Student: The target is a PTS EIIA type-2 domain-containing protein from Exiguobacterium, or possibly one domain of it.

Target sequence: MYRFITEWMDTNLMWVTEQPTFDLAVQAIGLELEGRGIVNDTFTRVVTEQERTIPSGVTDVAVPVAVVDVPIHVSKQDGITLLHLNQPFVMQTIAGESIRAEAIFFITATTEAKQSALHKLMDDLLMDDETLQALVHVQSRTGLYHLQTMDLKAFSY

Starting binder: MDDETYKNYLYYRKLYEYYKRKLKRAIEAGGSEKKIKYYKSRAARYKAKADFYKKKFKEEKKKRQ

Predicted structure:
């Protein structure tokens, strides 16, 4: 599990936000993702509008999180960006349940095949209680590096 | 614009179909309650996204006519 996650989660793509709301956090991370060529200049608008209509909160997992799908036409590179929240955000699930999200994952994919592959990895993460807790609660780049270098368990897919 | 909206519709429709298949397989295999609830929630999410972009595409098509 850790090996596949670390392949998509470069230490330069792991972020902590001081922003108090989802919209402000998306605006801030959007500048970084755009500047790195990961997304195009419509990212902030599209993701903000998407959240208002189709909320990204996930329940029935070890740690409440949000998983934001970045549309293919917005994505310029494939990957998963983990945004650590300095304080939990009140967010919604598609069913209208409120959660206190502790982190936000952004999935970028440039093709349907890459999107499918990244969703499979994300599904495995969300159902792996220990790994999800470790990733969401890592507090430093040193801690993330430690997770990336931990002994590589054989992972079933 | 219409092309972009239609691409989003196709994109989320395929994700809906993917998670619907995962849900069906999990039920048939006697999968855990956790796995079944998870795939059900994901299927619902992508159905809602696909329906949103389908409606948006139809509205944009009417404006062009």
């Amino acid at each position: 599990m850790y090996r596949f996650i670390t392949e998509w989660m470069d230490t330069n793509l792991m972020w902590v936000t001081e922003q108090p709301t989802f919209d402000l956090a998306v605006q801030a991370i959007g500048l970084e993702l755009e500047g790195r060529g990961i997304v195009n200049d419509t990212f902030t608008r599209v993701v903000t509008e998407q959240e208002r209509t189709i909320p990204s909160g996930v329940t029935d997992v070890a740690v409440p999180v949000a998983v934001v799908d970045v549309p293919i036409h917005v994505s310029k590179q494939d990957g998963i960006t983990l945004l650590h929240l300095n304080q939990p955000f009140v967010m919604q699930t598609i069913a209208g349940e409120s959660i206190r999200a502790e982190a936000i994952f952004f999935i970028t994919a440039t093709t349907e095949a890459k999107q499918s592959a990244l969703h499979k990895l994300m599904d495995d993460l969300l159902m792996d209680d220990e790994t999800l807790q470790a990733l969401v609660h890592v507090q430093s780049r040193t801690g993330l590096y430690h997770l990336q270098t931990m002994d590589l368990k054989a992972f079933s897919y | 614009m219409d092309d972009e909206t239609y691409k989003n519709y196709l994109y989320y429709r395929k994700l809906y179909e993917y998670y619907k298949r995962k849900l069906k397989r999990a039920i048939e295999a006697g999968g855990s309650e956790k796995k079944i609830k998870y795939y059900k929630s994901r299927a619902a999410r992508y159905k809602a996204k696909a329906d949103f972009y389908k409606k948006k595409f139809k509205e944009e098509k009417k404006k062009r006519q």

What is the site like?

Tutor: It mixes acidic residues, including D60, D69, D123 and D129, with hydrophobic ones such as I54, I94, L126 and M127. Two binder helices lie against it. All structures and binding changes here are computed, not measured.

Student: In the binder's first helix, N8 hydrogen-bonds to target H73. What does N8D do?

Tutor: Predicted binding is stronger, making this variant the incumbent, the best design so far and the base for further swaps. D8 keeps the bond, and its charged carboxylate may be a better partner for histidine.

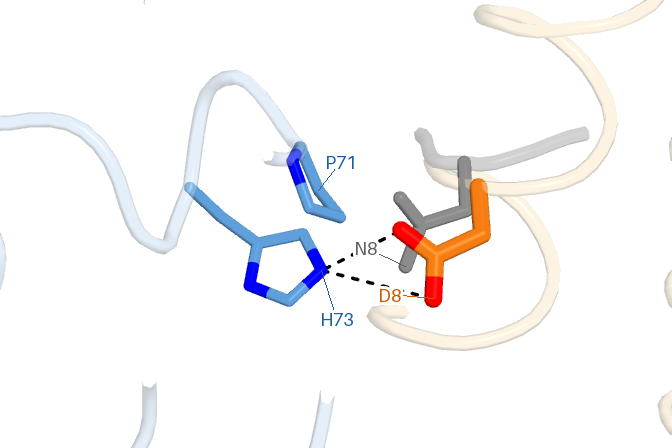
N8D beside target P71 and H73, with the old side chain gray, the new one orange and target residues blue. Here and below, any dashes link polar atoms that lie close in one sampled model; some don't hold up in repeat predictions, and the text doesn't count them.

Student: Binder Y12 rests against target D69, and binder L15 against H119. What about Y12K/L15S?

Tutor: The predicted effect is strongly negative, so the incumbent stays. No reliable pose emerges. Losing aromatic and aliphatic packing together may be the cause, but neither swap can be singled out.

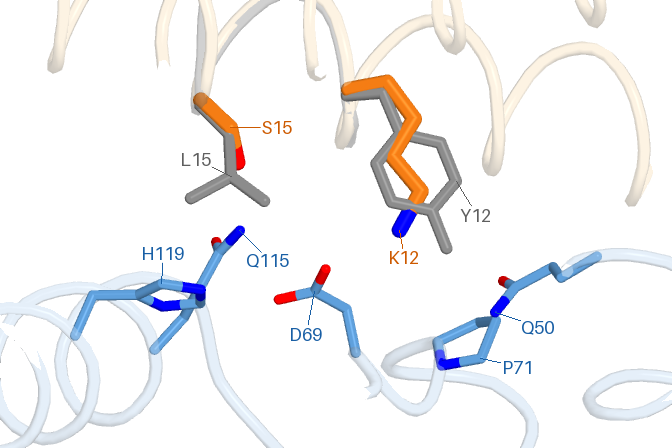
Y12K/L15S laid onto the earlier design's pose, with target Q50, D69, P71, Q115 and H119.

Student: On the second helix, F52 covers target T53 and I54. And F52S?

Tutor: Predicted binding hardly changes, and the swap is not kept. Serine makes no lasting contact, but binder R45 now touches I54, perhaps compensating for the ring.

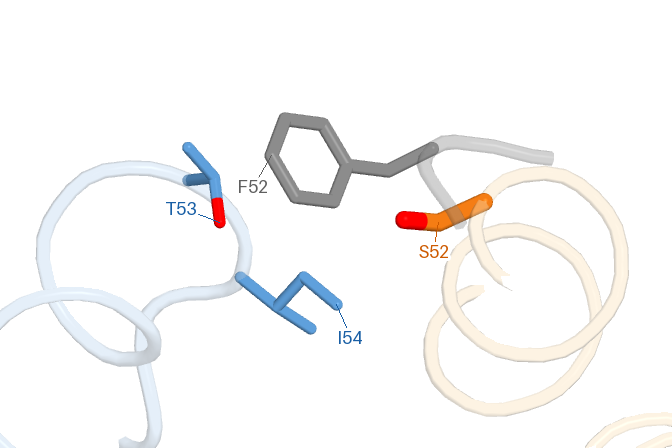
F52S near target T53 and I54.

Student: Binder R45 hydrogen-bonds to the target backbone at P55 and V67, touches S56 and forms a salt bridge with D69. Binder Y46 packs and hydrogen-bonds against D69 too. How does R45K/Y46E fare?

Tutor: It is predicted to diminish binding and is dropped. Its pose is uncertain. Glutamate beside target D69 could be repulsive, though this pair cannot separate the two effects.

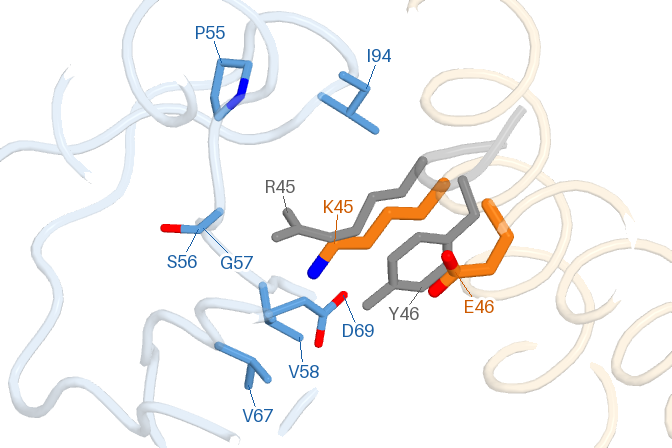
R45K/Y46E with target P55, S56, V67, D69 and I94.

Student: Binder Y38 hydrogen-bonds to target D123 and nestles against D123, L126 and M127, while binder Y53 only grazes Q50. What comes of Y38L/Y53I?

Tutor: A large predicted loss, so both tyrosines stay. The binder has no dependable placement. Y38 has more contacts to lose, making it the likelier cause.

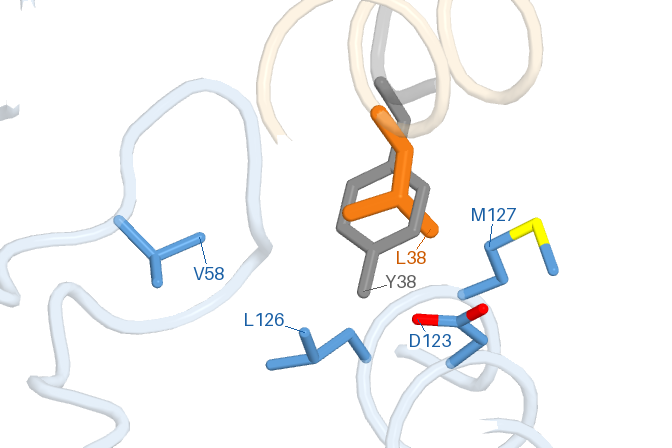
Y38L from the paired variant, with target V58, D123, L126 and M127.

Student: And Y38L alone, at that same patch?

Tutor: The modelled interaction again gets much weaker, with no reliable pose, and the variant is discarded. This swap is therefore enough by itself. Leucine is hydrophobic, but probably cannot replace a broad ring whose hydroxyl reaches target D123.

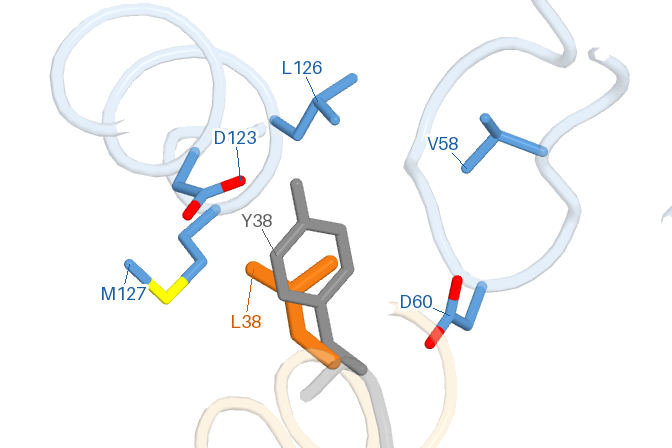
Y38L alone, with target V58, D60, D123, L126 and M127.

Student: Binder K35 just brushes target M127. What happens with K35N?

Tutor: Predicted binding is weaker, so lysine stays. The pose becomes uncertain, which so slight a contact does not explain. Asparagine suits helices poorly and might unsettle the turn leading to binder Y38.

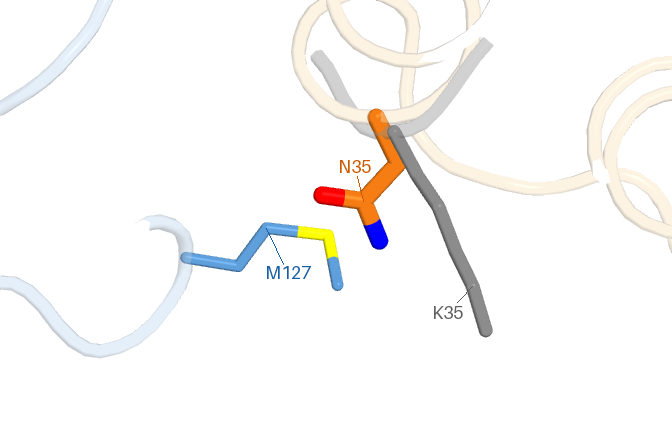
K35N near target M127.

Student: How about F52Y, changing the ring over target T53 and I54?

Tutor: The predicted effect is neutral, and the incumbent stands. Tyrosine covers the same residues, and its hydroxyl apparently adds nothing useful.

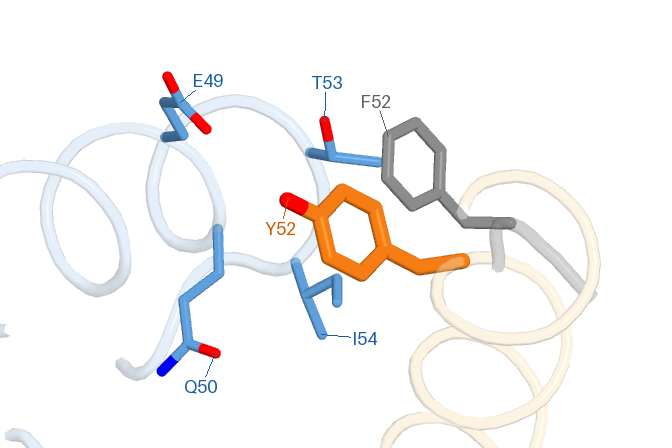
F52Y with target E49, Q50, T53 and I54.

Student: Binder E4 leans on target H73. What does E4A give?

Tutor: Essentially no predicted change, so it is not adopted. Alanine still touches H73, suggesting that this contact needs neither charge nor length.

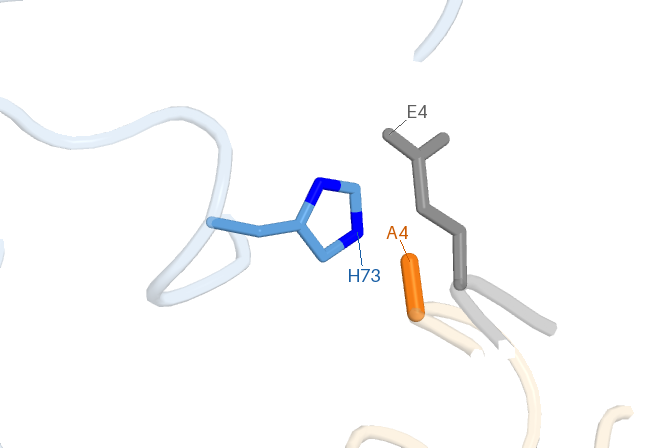
E4A beside target H73.

Student: Binder K34 forms a salt bridge with target D129, and binder R45 still engages P55, S56, V67 and D69. What about K34R/R45K?

Tutor: The pair is predicted to boost binding and joins N8D in the incumbent. R34 keeps the D129 bridge and adds a hydrogen bond to the target's D60 backbone, plausibly because arginine offers more donors. Binder K45 retains V67 and D69, gives up P55 and S56, and lies against I94. Neither swap earns separate credit, but lysine is evidently acceptable at 45, which casts more suspicion on the earlier Y46E.

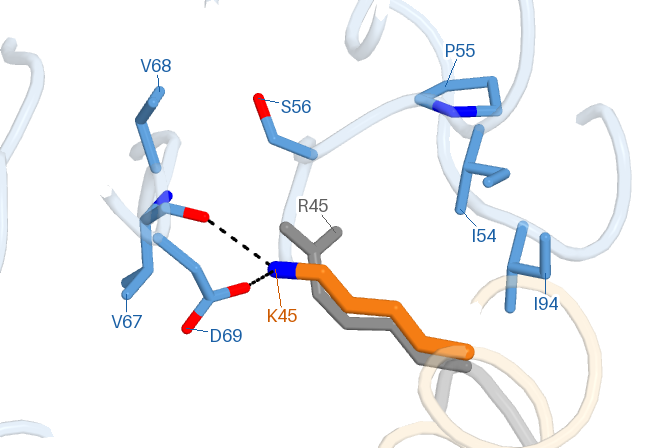
R45K from the paired variant, with target P55, S56, V67, D69 and I94.

Student: With binder E4 on target H73, and Y38 on D123, L126 and M127, how does E4V/Y38V do?

Tutor: Predicted binding is far weaker, and neither swap is retained. No trustworthy pose remains. Since position 4 accepts alanine while 38 fares badly with leucine, losing the tyrosine is the probable cause.

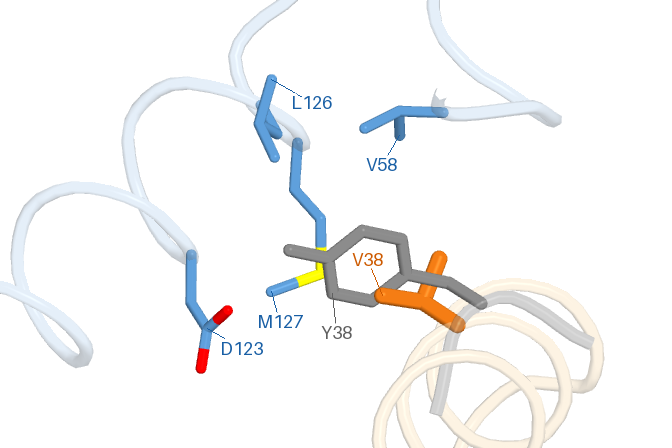
Y38V from the paired variant, with target V58, D123, L126 and M127.

Student: And E4T, at the contact with target H73?

Tutor: The modelled interaction stays about level, so E4 remains. Threonine touches H73 too. It branches like valine, further suggesting that Y38V accounts for the previous result.

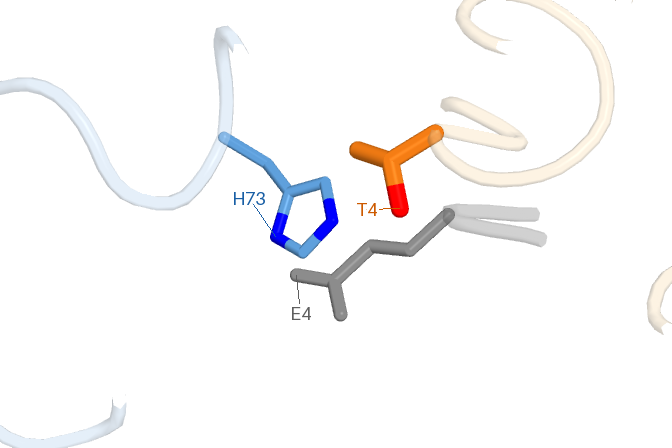
E4T beside target H73.

Student: Binder A48 sits against target I54 and I94, and binder K49 against I54. What is the result of A48G/K49P?

Tutor: A predicted loss, and the pair is set aside. G48 has no consistent contact, although P49 still meets I54. Binder Y12 and K45 pick up I54 and Y11 picks up D69, but F52 leaves T53 and I54, and Y46 loses a hydrogen bond to H119. Glycine loosens helices and proline interrupts their backbone hydrogen bonds, so either could cause this rearrangement.

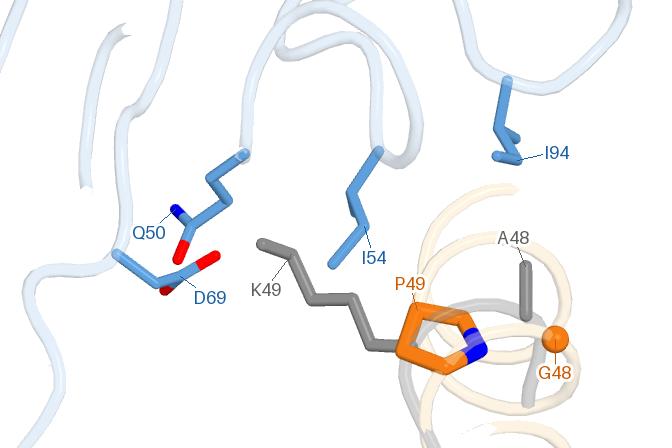
A48G/K49P with target Q50, I54, D69 and I94.

Student: Binder Y11 contacts target I72 and Q115, hydrogen-bonding to the latter. What does Y11N do?

Tutor: The predicted effect is positive, and the incumbent takes it on. N11 only skims target I72, E112 and Q115, so the contacts do not account for the gain. Perhaps a smaller residue lets the helix settle more comfortably.

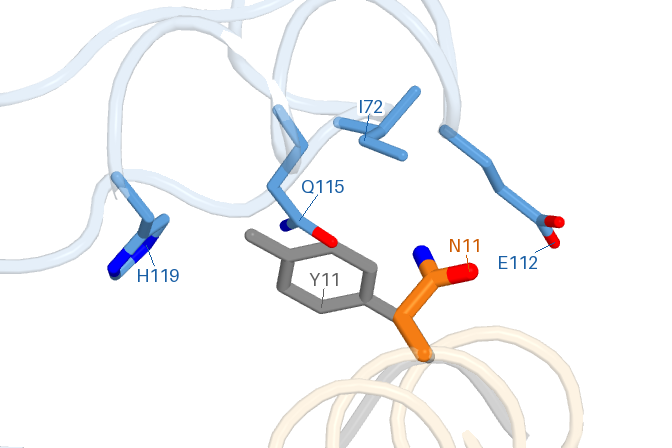
Y11N with target I72, E112, Q115 and H119.

Student: Binder K35 now packs against target M127. What about K35R?

Tutor: Predicted binding is much the same, and lysine is retained. Arginine makes the same contact. Both are long, positive and comfortable in helices, which may be why they are interchangeable while asparagine is not.

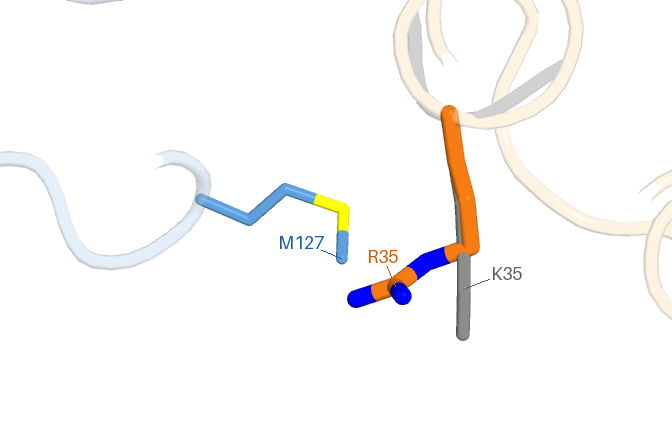
K35R near target M127.

Student: Binder K49 touches target I54 and, in this incumbent, forms a salt bridge with D69. How does K49L fare?

Tutor: The modelled interaction gets stronger, and this becomes the incumbent. L49 fits against target Q50, I54 and D69, and binder F52 gains contact with target E49. Meanwhile, binder Y38 loses a contact with V61, and binder K56 approaches the like-charged target R45. Leucine's packing probably outweighs the lost bridge, especially as binder K45 still pairs with D69.

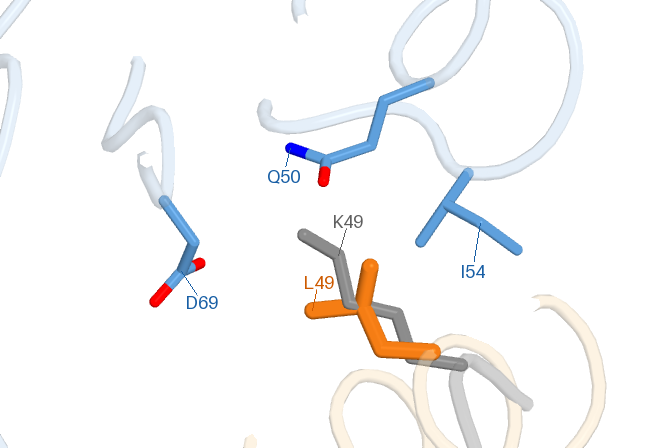
K49L with target Q50, I54 and D69.

Student: Which design comes out best overall?

Tutor: The one carrying N8D/Y11N/K34R/R45K/K49L. Its predicted binding is far stronger than the starting binder's, and its interface is modelled with confidence.

Final binder: MDDETYKDYLNYRKLYEYYKRKLKRAIEAGGSERKIKYYKSRAAKYKALADFYKKKFKEEKKKRQ

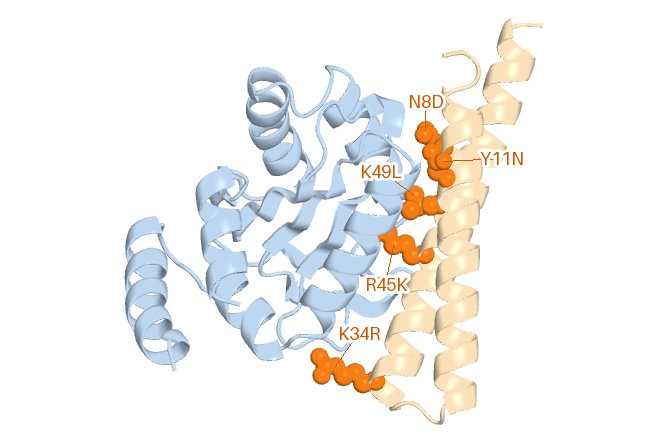
The whole final complex, with the target pale blue, the binder pale orange and side chains that differ from the start as orange spheres.

Student: What does this target want from a binder?

Tutor: Most clearly, the predictions favor tyrosine at binder position 38, bonding to target D123 and covering L126 and M127. They favor aspartate at 8 for target H73 and leucine at 49 against I54. Arginine at 34 and lysine at 45, supported only as a pair, supply positive charges for target D129 and D69 along with backbone hydrogen bonds. Binder Y12, L15 and Y46 look worth keeping around target D69 and H119, though each is changed only alongside another swap.

At binder position 11, asparagine is preferred to tyrosine, and 35 accepts lysine or arginine. Positions 4 and 52 touch the target but tolerate variety. The predictions argue against leucine and probably valine at 38, asparagine at 35, glycine with proline at 48 and 49, and, more tentatively, an acidic residue at 46 facing target D69.